# Designing a minibinder against TnpV

The binder covers a mostly helical patch of the TnpV protein from Eubacterium, where tyrosines and leucines lie among polar side chains.

Target sequence: MNITYSQQGDYLLPDLTVPEEMPMPQGRYASLRKTYLMQHHYGLYLNLLTQGKLNAHLTEIQETASRRMAQIIRQMMEIEDVSETLKANNPMKWTGLVNNIQRGAEEQILQELIYN

Starting minibinder, 92 residues: DKLLDEVEKEVDKLDDSGNDEATINVVDKMTGGVALKKFSEKHGLSKEELEFMRKNFIKLVRQYFKKSGDKEREKEMIKKINKAFDEVIASQ

Computed backbone of the complex, before any changes:
């Protein structure tokens, strides 16, 4: 699955075609990271903010998360054999696999990059 | 907890563009009275996190007063910062 974004760094839903990418929400991971820092690491949040480094940190998180999200989804679609042929022959199974792959990829990104 | 709310309001006004005067005002208010103690209790700050904040506040003060050359205000604020953090850490 290829995920295409028309505005990177803000929340957009990915376009899904095989192999077309869904638009992902730009800034979603940046927003989640900011909230996590404010709730669980406020000292770090304050230091980044007062140093003028908060936006740079959040931008790096967003860009890295978005890139790795697309990479994980592509890899899992290859493993699960998600294709245009499957979409044409069994659209319900195709949709289920795509949704499950997206959920699993996001869970991995949240654990690795956002909630730490 | 009017004091803590006032400090956090000033933090919320900060943006990443680096308004140096607003940032120094936050440092000054946070290290005044019991503000840091209340802030630390609200957010559950560890000794390690408090030392991290101390280093950051001192850096900000040095950067700000380097522009004006006001070494007396710089020394005064650094002393105030160290006193506030010493008191909070000692009370843990």
């Amino acid at each position: 699955m290829n995920i295409t974004y028309s505005q990177q760094g803000d929340y957009l839903l990915p376009d899904l075609t095989v192999p077309e990418e869904m638009p992902m929400p730009q800034g979603r991971y940046a927003s989640l990271r900011k909230t996590y820092l404010m709730q669980h690491h406020y000292g770090l949040y304050l230091n980044l903010l007062t140093q003028g480094k908060l936006n740079a940190h959040l931008t790096e998180i967003q860009e890295t998360a978005s890139r790795r999200m697309a990479q994980i989804i592509r890899q899992m679609m290859e493993i699960e054999d998600v294709s245009e042929t499957l979409k044409a022959n069994n659209p319900m199974k195709w949709t289920g696999l795509v949704n499950n792959i997206q959920r699993g990829a996001e869970e991995q990104i949240l654990q690795e990059l956002i909630y730490n | 907890d009017k004091l803590l709310d006032e400090v956090e309001k000033e933090v919320d006004k900060l943006d990443d563009s680096g308004n140096d005067e607003a940032t120094i005002n936050v440092v000054d208010k946070m290290t005044g009275g019991v503000a840091l103690k209340k802030f630390s209790e609200k957010h559950g700050l560890s000794k390690e996190e408090l030392e991290f904040m101390r280093k950051n506040f001192i850096k900000l003060v040095r950067q700000y007063f380097k522009k004006s050359g006001d070494k007396e205000r710089e020394k005064e604020m650094i002393k105030k910062i160290n006193k506030a953090f010493d008191e909070v850490i000692a009370s843990q």

Every structure and outcome here is computed by prediction, not measured. Each design makes substitutions in the incumbent, the best binder so far, and is compared with it.

1. Binding with N56S is predicted to worsen. In the binder's fourth helix, N56 hydrogen bonds to the target's N47, T50 and Q51. The variant has no reliable placement on the target, probably because serine is too short to span that polar cluster.

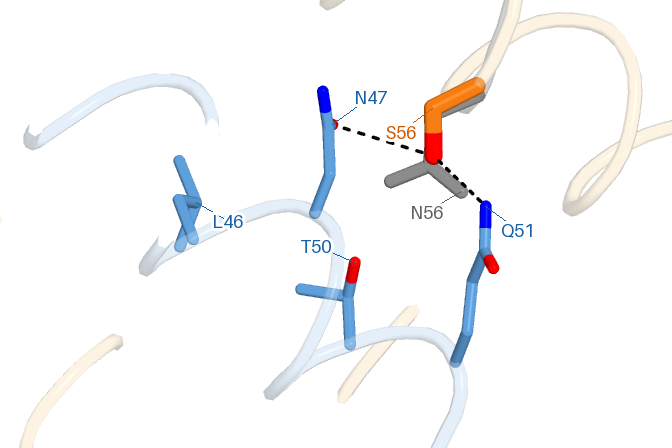
N56S beside target N47, T50 and Q51, with the old side chain gray, the new one orange and target residues blue. Each close-up shows one of several predicted models, with close polar atoms joined by dashes; the discussion ignores those that don't recur across predictions.

2. For V11I, the model expects binding to hold. V11, in the binder's first helix, rests against target L46, and the longer isoleucine also reaches Y42. The added contact brings no clear benefit, so valine stays.

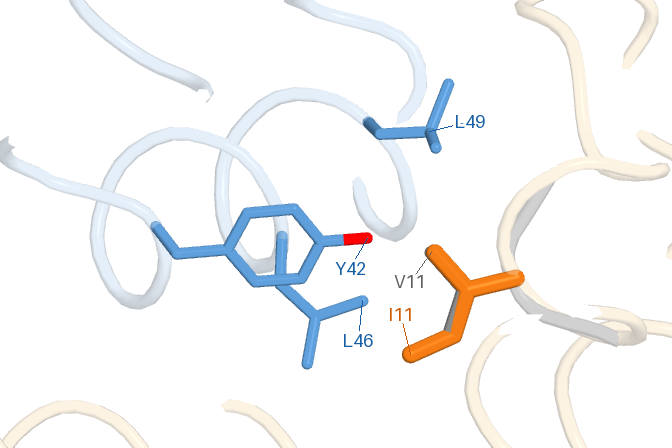
V11I near target Y42, L46 and L49, with the old binder laid onto the new pose.

3. The D16S+F39L+E49P variant is predicted to underperform the incumbent badly, and no convincing complex forms. Binder D16 had hydrogen bonded to the target backbone from K53 to N55, F39 had leaned on target Y42, and E49 had grazed target H41. Proline could disturb the fourth helix, but the three effects cannot be separated.

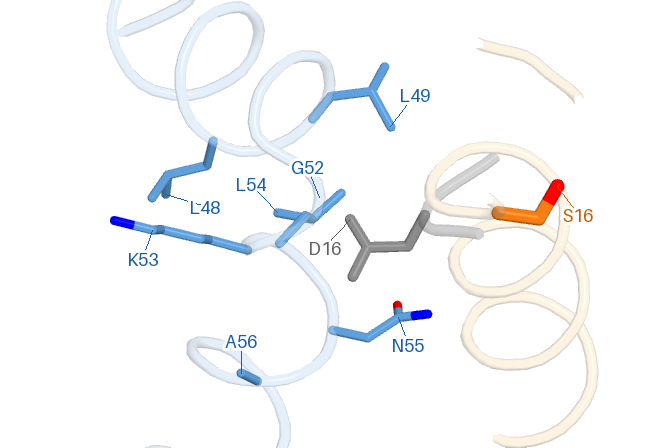
D16S near target G52 through N55, with the variant laid onto the earlier pose.

4. Predicted binding with D16G holds. Glycine gives up the aspartate's hydrogen bonds and only brushes target L49 and G52. Those bonds therefore look dispensable, which hints that the previous design's trouble lies in its other substitutions. The incumbent stays.

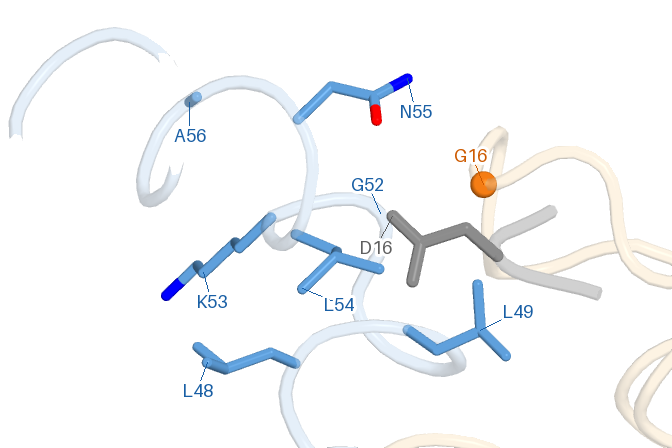
D16G near target L49 and G52 through N55.

5. For F39W, the model expects little change in binding. Tryptophan, in the binder's third helix, lies against target Y42 as phenylalanine does. Either ring appears to suit the tyrosine, and F39 is retained.

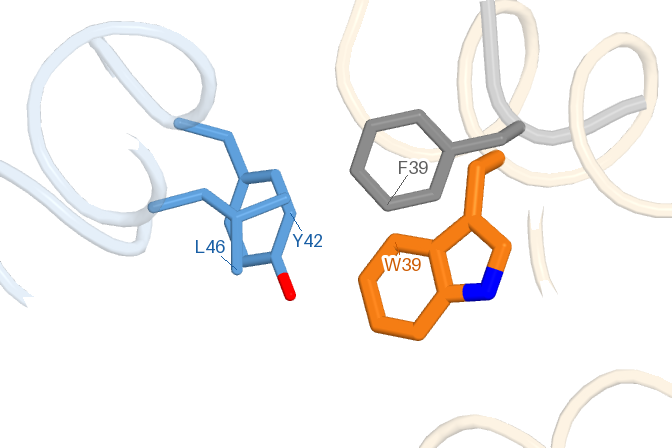
F39W beside target Y42 and L46.

6. The F57L variant falls short of the incumbent in predicted binding, and its position on the target is uncertain. F57, in the fourth helix, presses on target L46. Leucine is also hydrophobic, so the ring's size or shape probably matters.

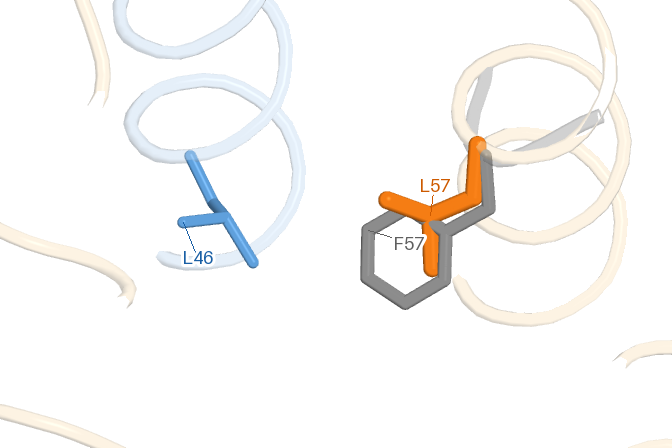
F57L beside target L46, with the variant laid onto the earlier pose.

7. Binding with M53N is predicted to improve. Methionine, in the fourth helix, sits against target G43, whereas asparagine hydrogen bonds to its backbone, which glycine leaves accessible. Binder E49 also bonds to that backbone, D16 gains a bond to target N55, and L45 settles against target Y42, although N56 loses its bond to target N47. This becomes the incumbent.

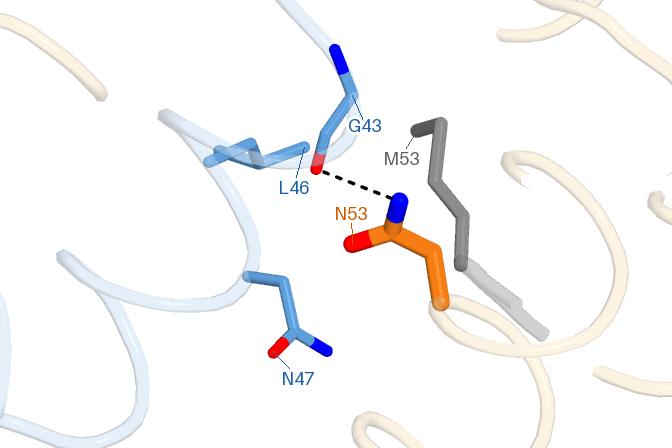
M53N near target G43, L46 and N47.

8. For L60E, the model expects binding to fall sharply, and it finds no dependable pose. L60, further along the fourth helix, covers target T50. Glutamate likely replaces a snug nonpolar contact with a charge that is costly to bury.

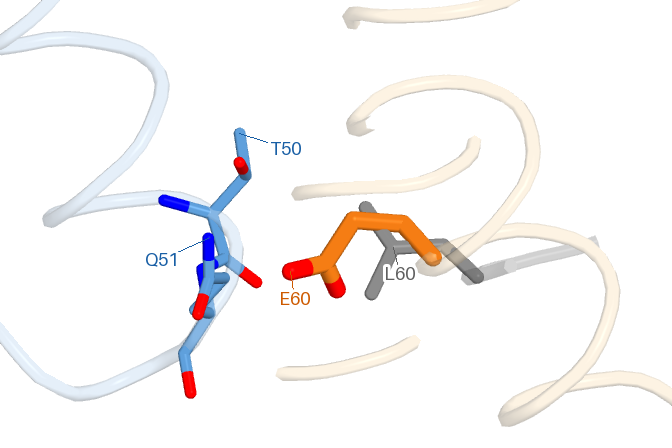
L60E near target T50 and Q51, with the variant laid onto the earlier pose.

9. The N53L variant's predicted binding trails the incumbent's. Leucine contacts target L46 but cannot make asparagine's bond to the G43 backbone. The gains at binder D16, L45 and E49 vanish too, while N56 regains its bond to target N47. With both methionine and leucine behind asparagine, this position seems to favor a hydrogen bonding side chain.

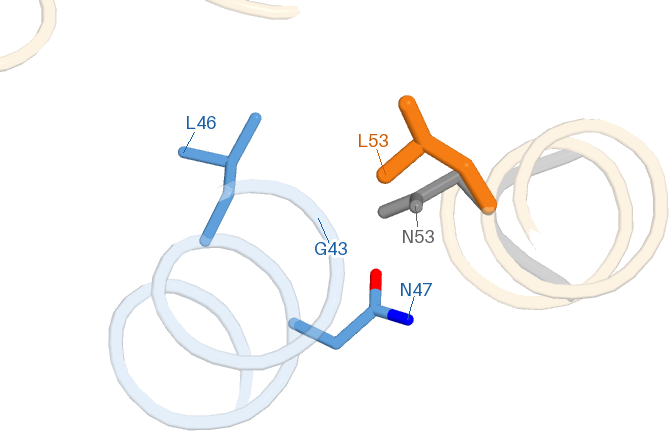
N53L near target G43, L46 and N47, with the old binder laid onto the new pose.

10. Binding with L45Y is predicted to worsen greatly. L45 sits in the loop between the binder's third and fourth helices, tucked against target Y42. The variant cannot be placed with confidence, perhaps because tyrosine is too bulky for this corner.

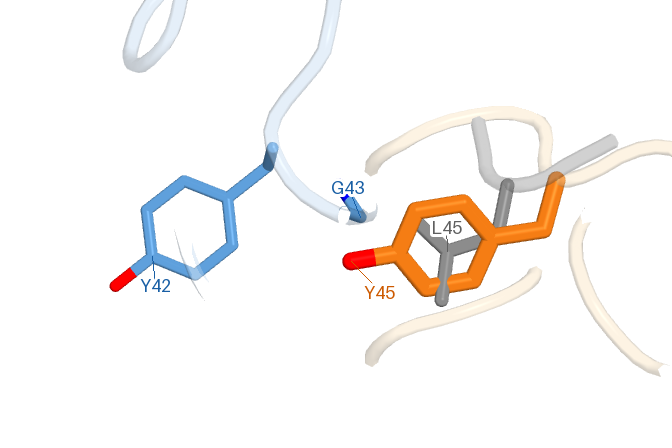
L45Y near target Y42 and G43, with the variant laid onto the earlier pose.

11. For F39D, the model expects a steep fall in binding, with no credible complex. Aspartate removes the ring that meets target Y42 and puts a charge in its place. Since tryptophan is tolerated here, a broad nonpolar surface is probably what counts.

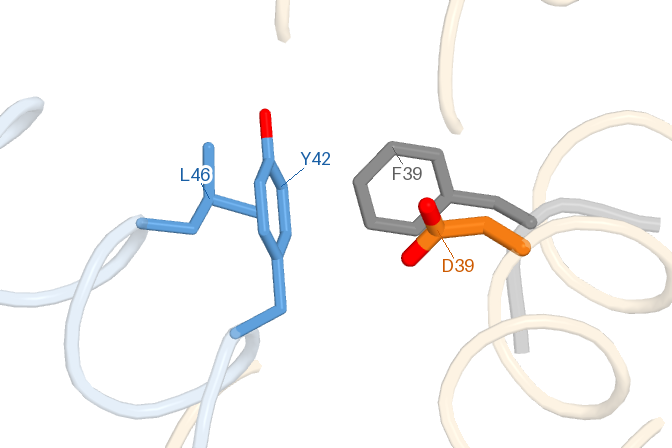
F39D near target Y42 and L46, with the variant laid onto the earlier pose.

12. The D15L+H43Y+F57H variant's predicted binding lands far below the incumbent's, without a trustworthy pose. Binder D15, in the first helix, had no steady contact, H43 in the third touched target Y42, and F57 covered target L46. Losing F57 is a plausible cause, given F57L, but any of the three could contribute.

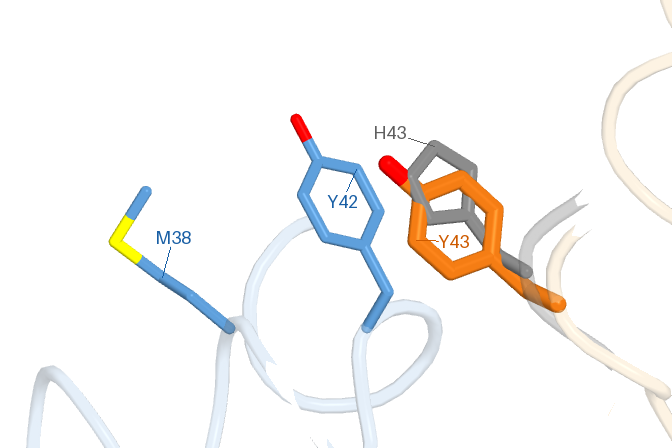
H43Y near target M38 and Y42, with the variant laid onto the earlier pose.

13. Predicted binding with D15V worsens greatly, and the binder's placement becomes unreliable. D15 has no lasting contact with the target in the incumbent, so the contacts do not explain this result.

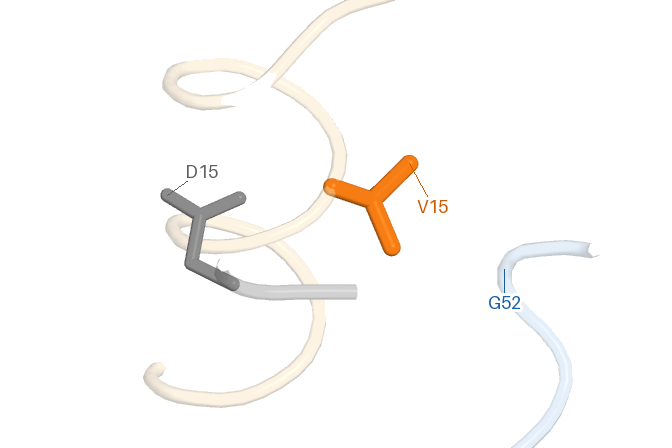
D15V near target G52, with the variant laid onto the earlier pose.

14. For D15P, the model expects binding to fall. The binder adopts a different pose, in which proline skims target L44, N47 and Q51. Proline may distort the first helix, though valine's result suggests that losing the aspartate itself also matters.

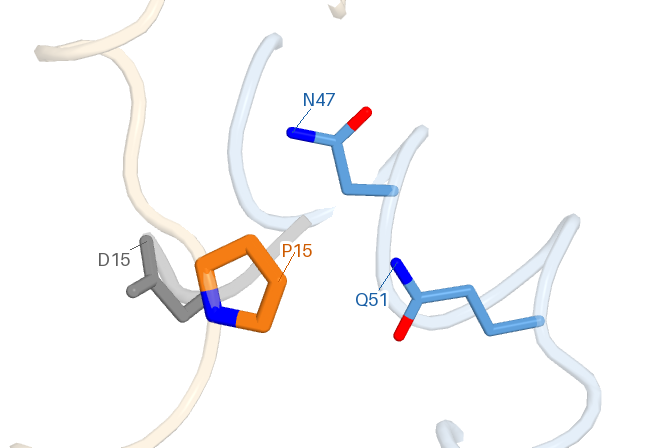
D15P near target N47 and Q51, with the old binder laid onto the new pose.

15. The V11Y+H43F+F57V variant is predicted to underperform the incumbent by a wide margin, with no well-defined complex. Binder V11 and F57 had both met target L46, and H43 had met Y42. Crowding at 11 or a gap at 57 could be responsible, but no substitution is isolated.

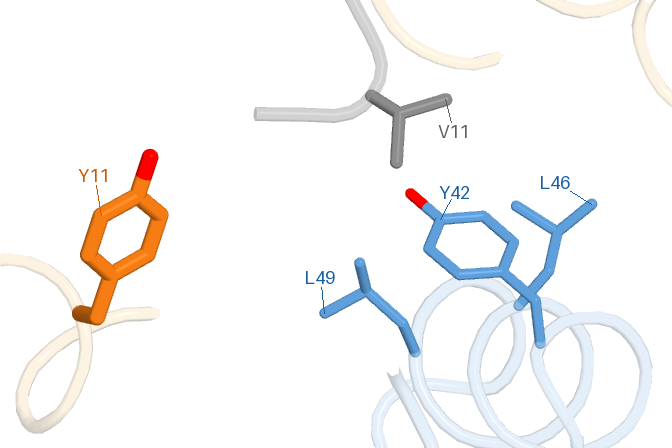
V11Y near target Y42, L46 and L49, with the variant laid onto the earlier pose.

16. Binding with D16N is predicted to hold. Asparagine keeps none of the aspartate's contacts with target G52 through N55. Meanwhile, binder D15 forms a salt bridge with target K34 and a hydrogen bond to Y45, and binder L14 meets target T50. These changes may offset each other, and D16 stays.

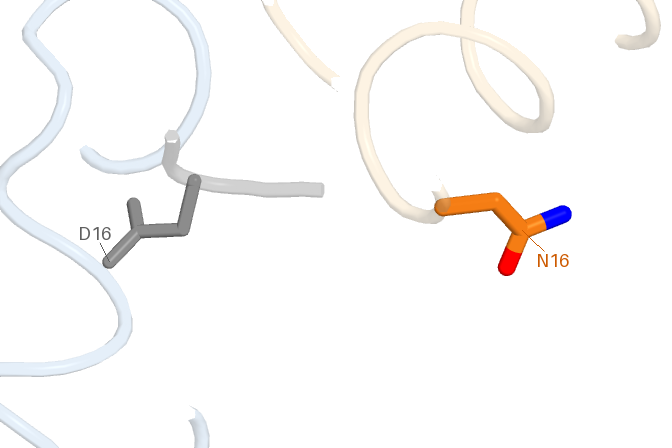
D16N, with the old binder laid onto the new pose and no target residue close enough to draw.

17. For F52S, the model expects binding to rise. Phenylalanine, in the fourth helix, lies against target N47, while serine hydrogen bonds to it, plausibly a better match for an amide. Binder D16 loses contact with target G52 and its backbone bonds to K53 and L54. Binder L14 and D15 gain the same contacts as in D16N, where they brought no net benefit. F52S joins M53N in the incumbent.

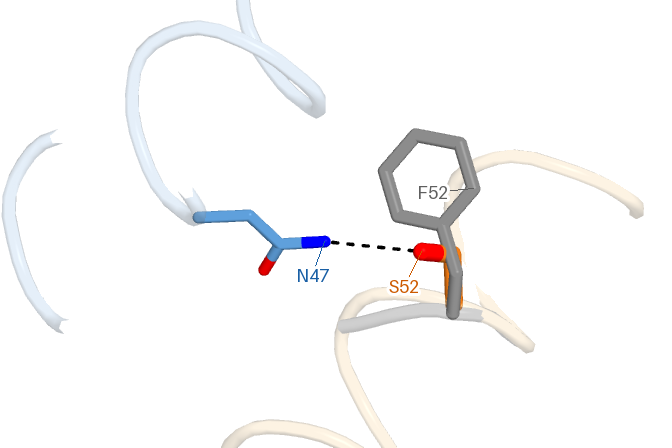
F52S beside target N47, with the old binder laid onto the new pose.

18. The D15E+V26L+L45I variant outperforms the incumbent in predicted binding. Binder E15 preserves the salt bridge to target K34, the hydrogen bond to Y45 and the contact with L49. In the second helix, L26 grazes target L46 and T50, where valine had no steady contact. In the loop, I45 sits firmly against target Y42, which leucine was by now only brushing. Binder M30 gains target L46 as V11 loses it, and E49 bonds to target H41. No single substitution can take the credit, and all three are kept.

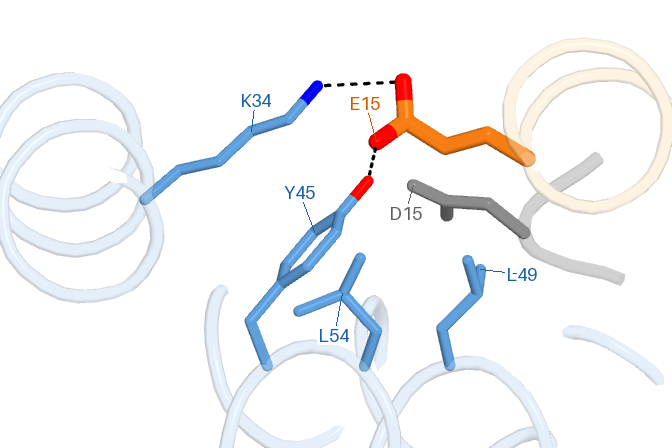
D15E near target K34, Y45, L49 and L54.

That last design is the best overall. It carries D15E+V26L+L45I+F52S+M53N, has a confidently modelled interface and is predicted to bind far better than the start.

Final sequence: DKLLDEVEKEVDKLEDSGNDEATINLVDKMTGGVALKKFSEKHGISKEELESNRKNFIKLVRQYFKKSGDKEREKEMIKKINKAFDEVIASQ

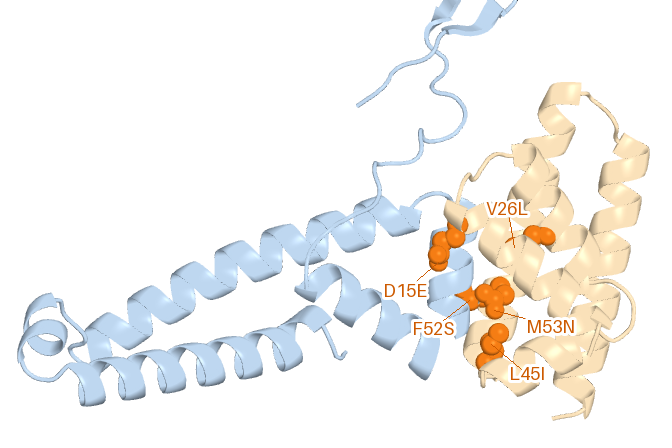
The final complex, with the target pale blue, the binder pale orange and side chains that differ from the start as orange spheres.

What does this target want? The predictions favor nonpolar cover over its Y42, L46, L49 and T50. Against Y42, that means an aromatic ring at binder position 39 and isoleucine or leucine at 45, alongside H43. Binder F57 and M30 cover target L46, while L60, T23 and L14 meet T50, with L14 also reaching L49.

For the polar parts, the predictions favor hydrogen bonding partners on the fourth helix: S52 for target N47, N53 for the G43 backbone and N47, N56 for N47, T50 and Q51, and E49 for H41 and the G43 backbone. They also favor an acidic residue at binder position 15, facing target K34 and Y45. Position 16 looks forgiving despite its early contacts.

The predictions argue against acidic side chains at binder positions 39 and 60, shrinking N56 or F57, tyrosine at 45, valine or proline at 15, and large hydrophobic residues at 52 and 53.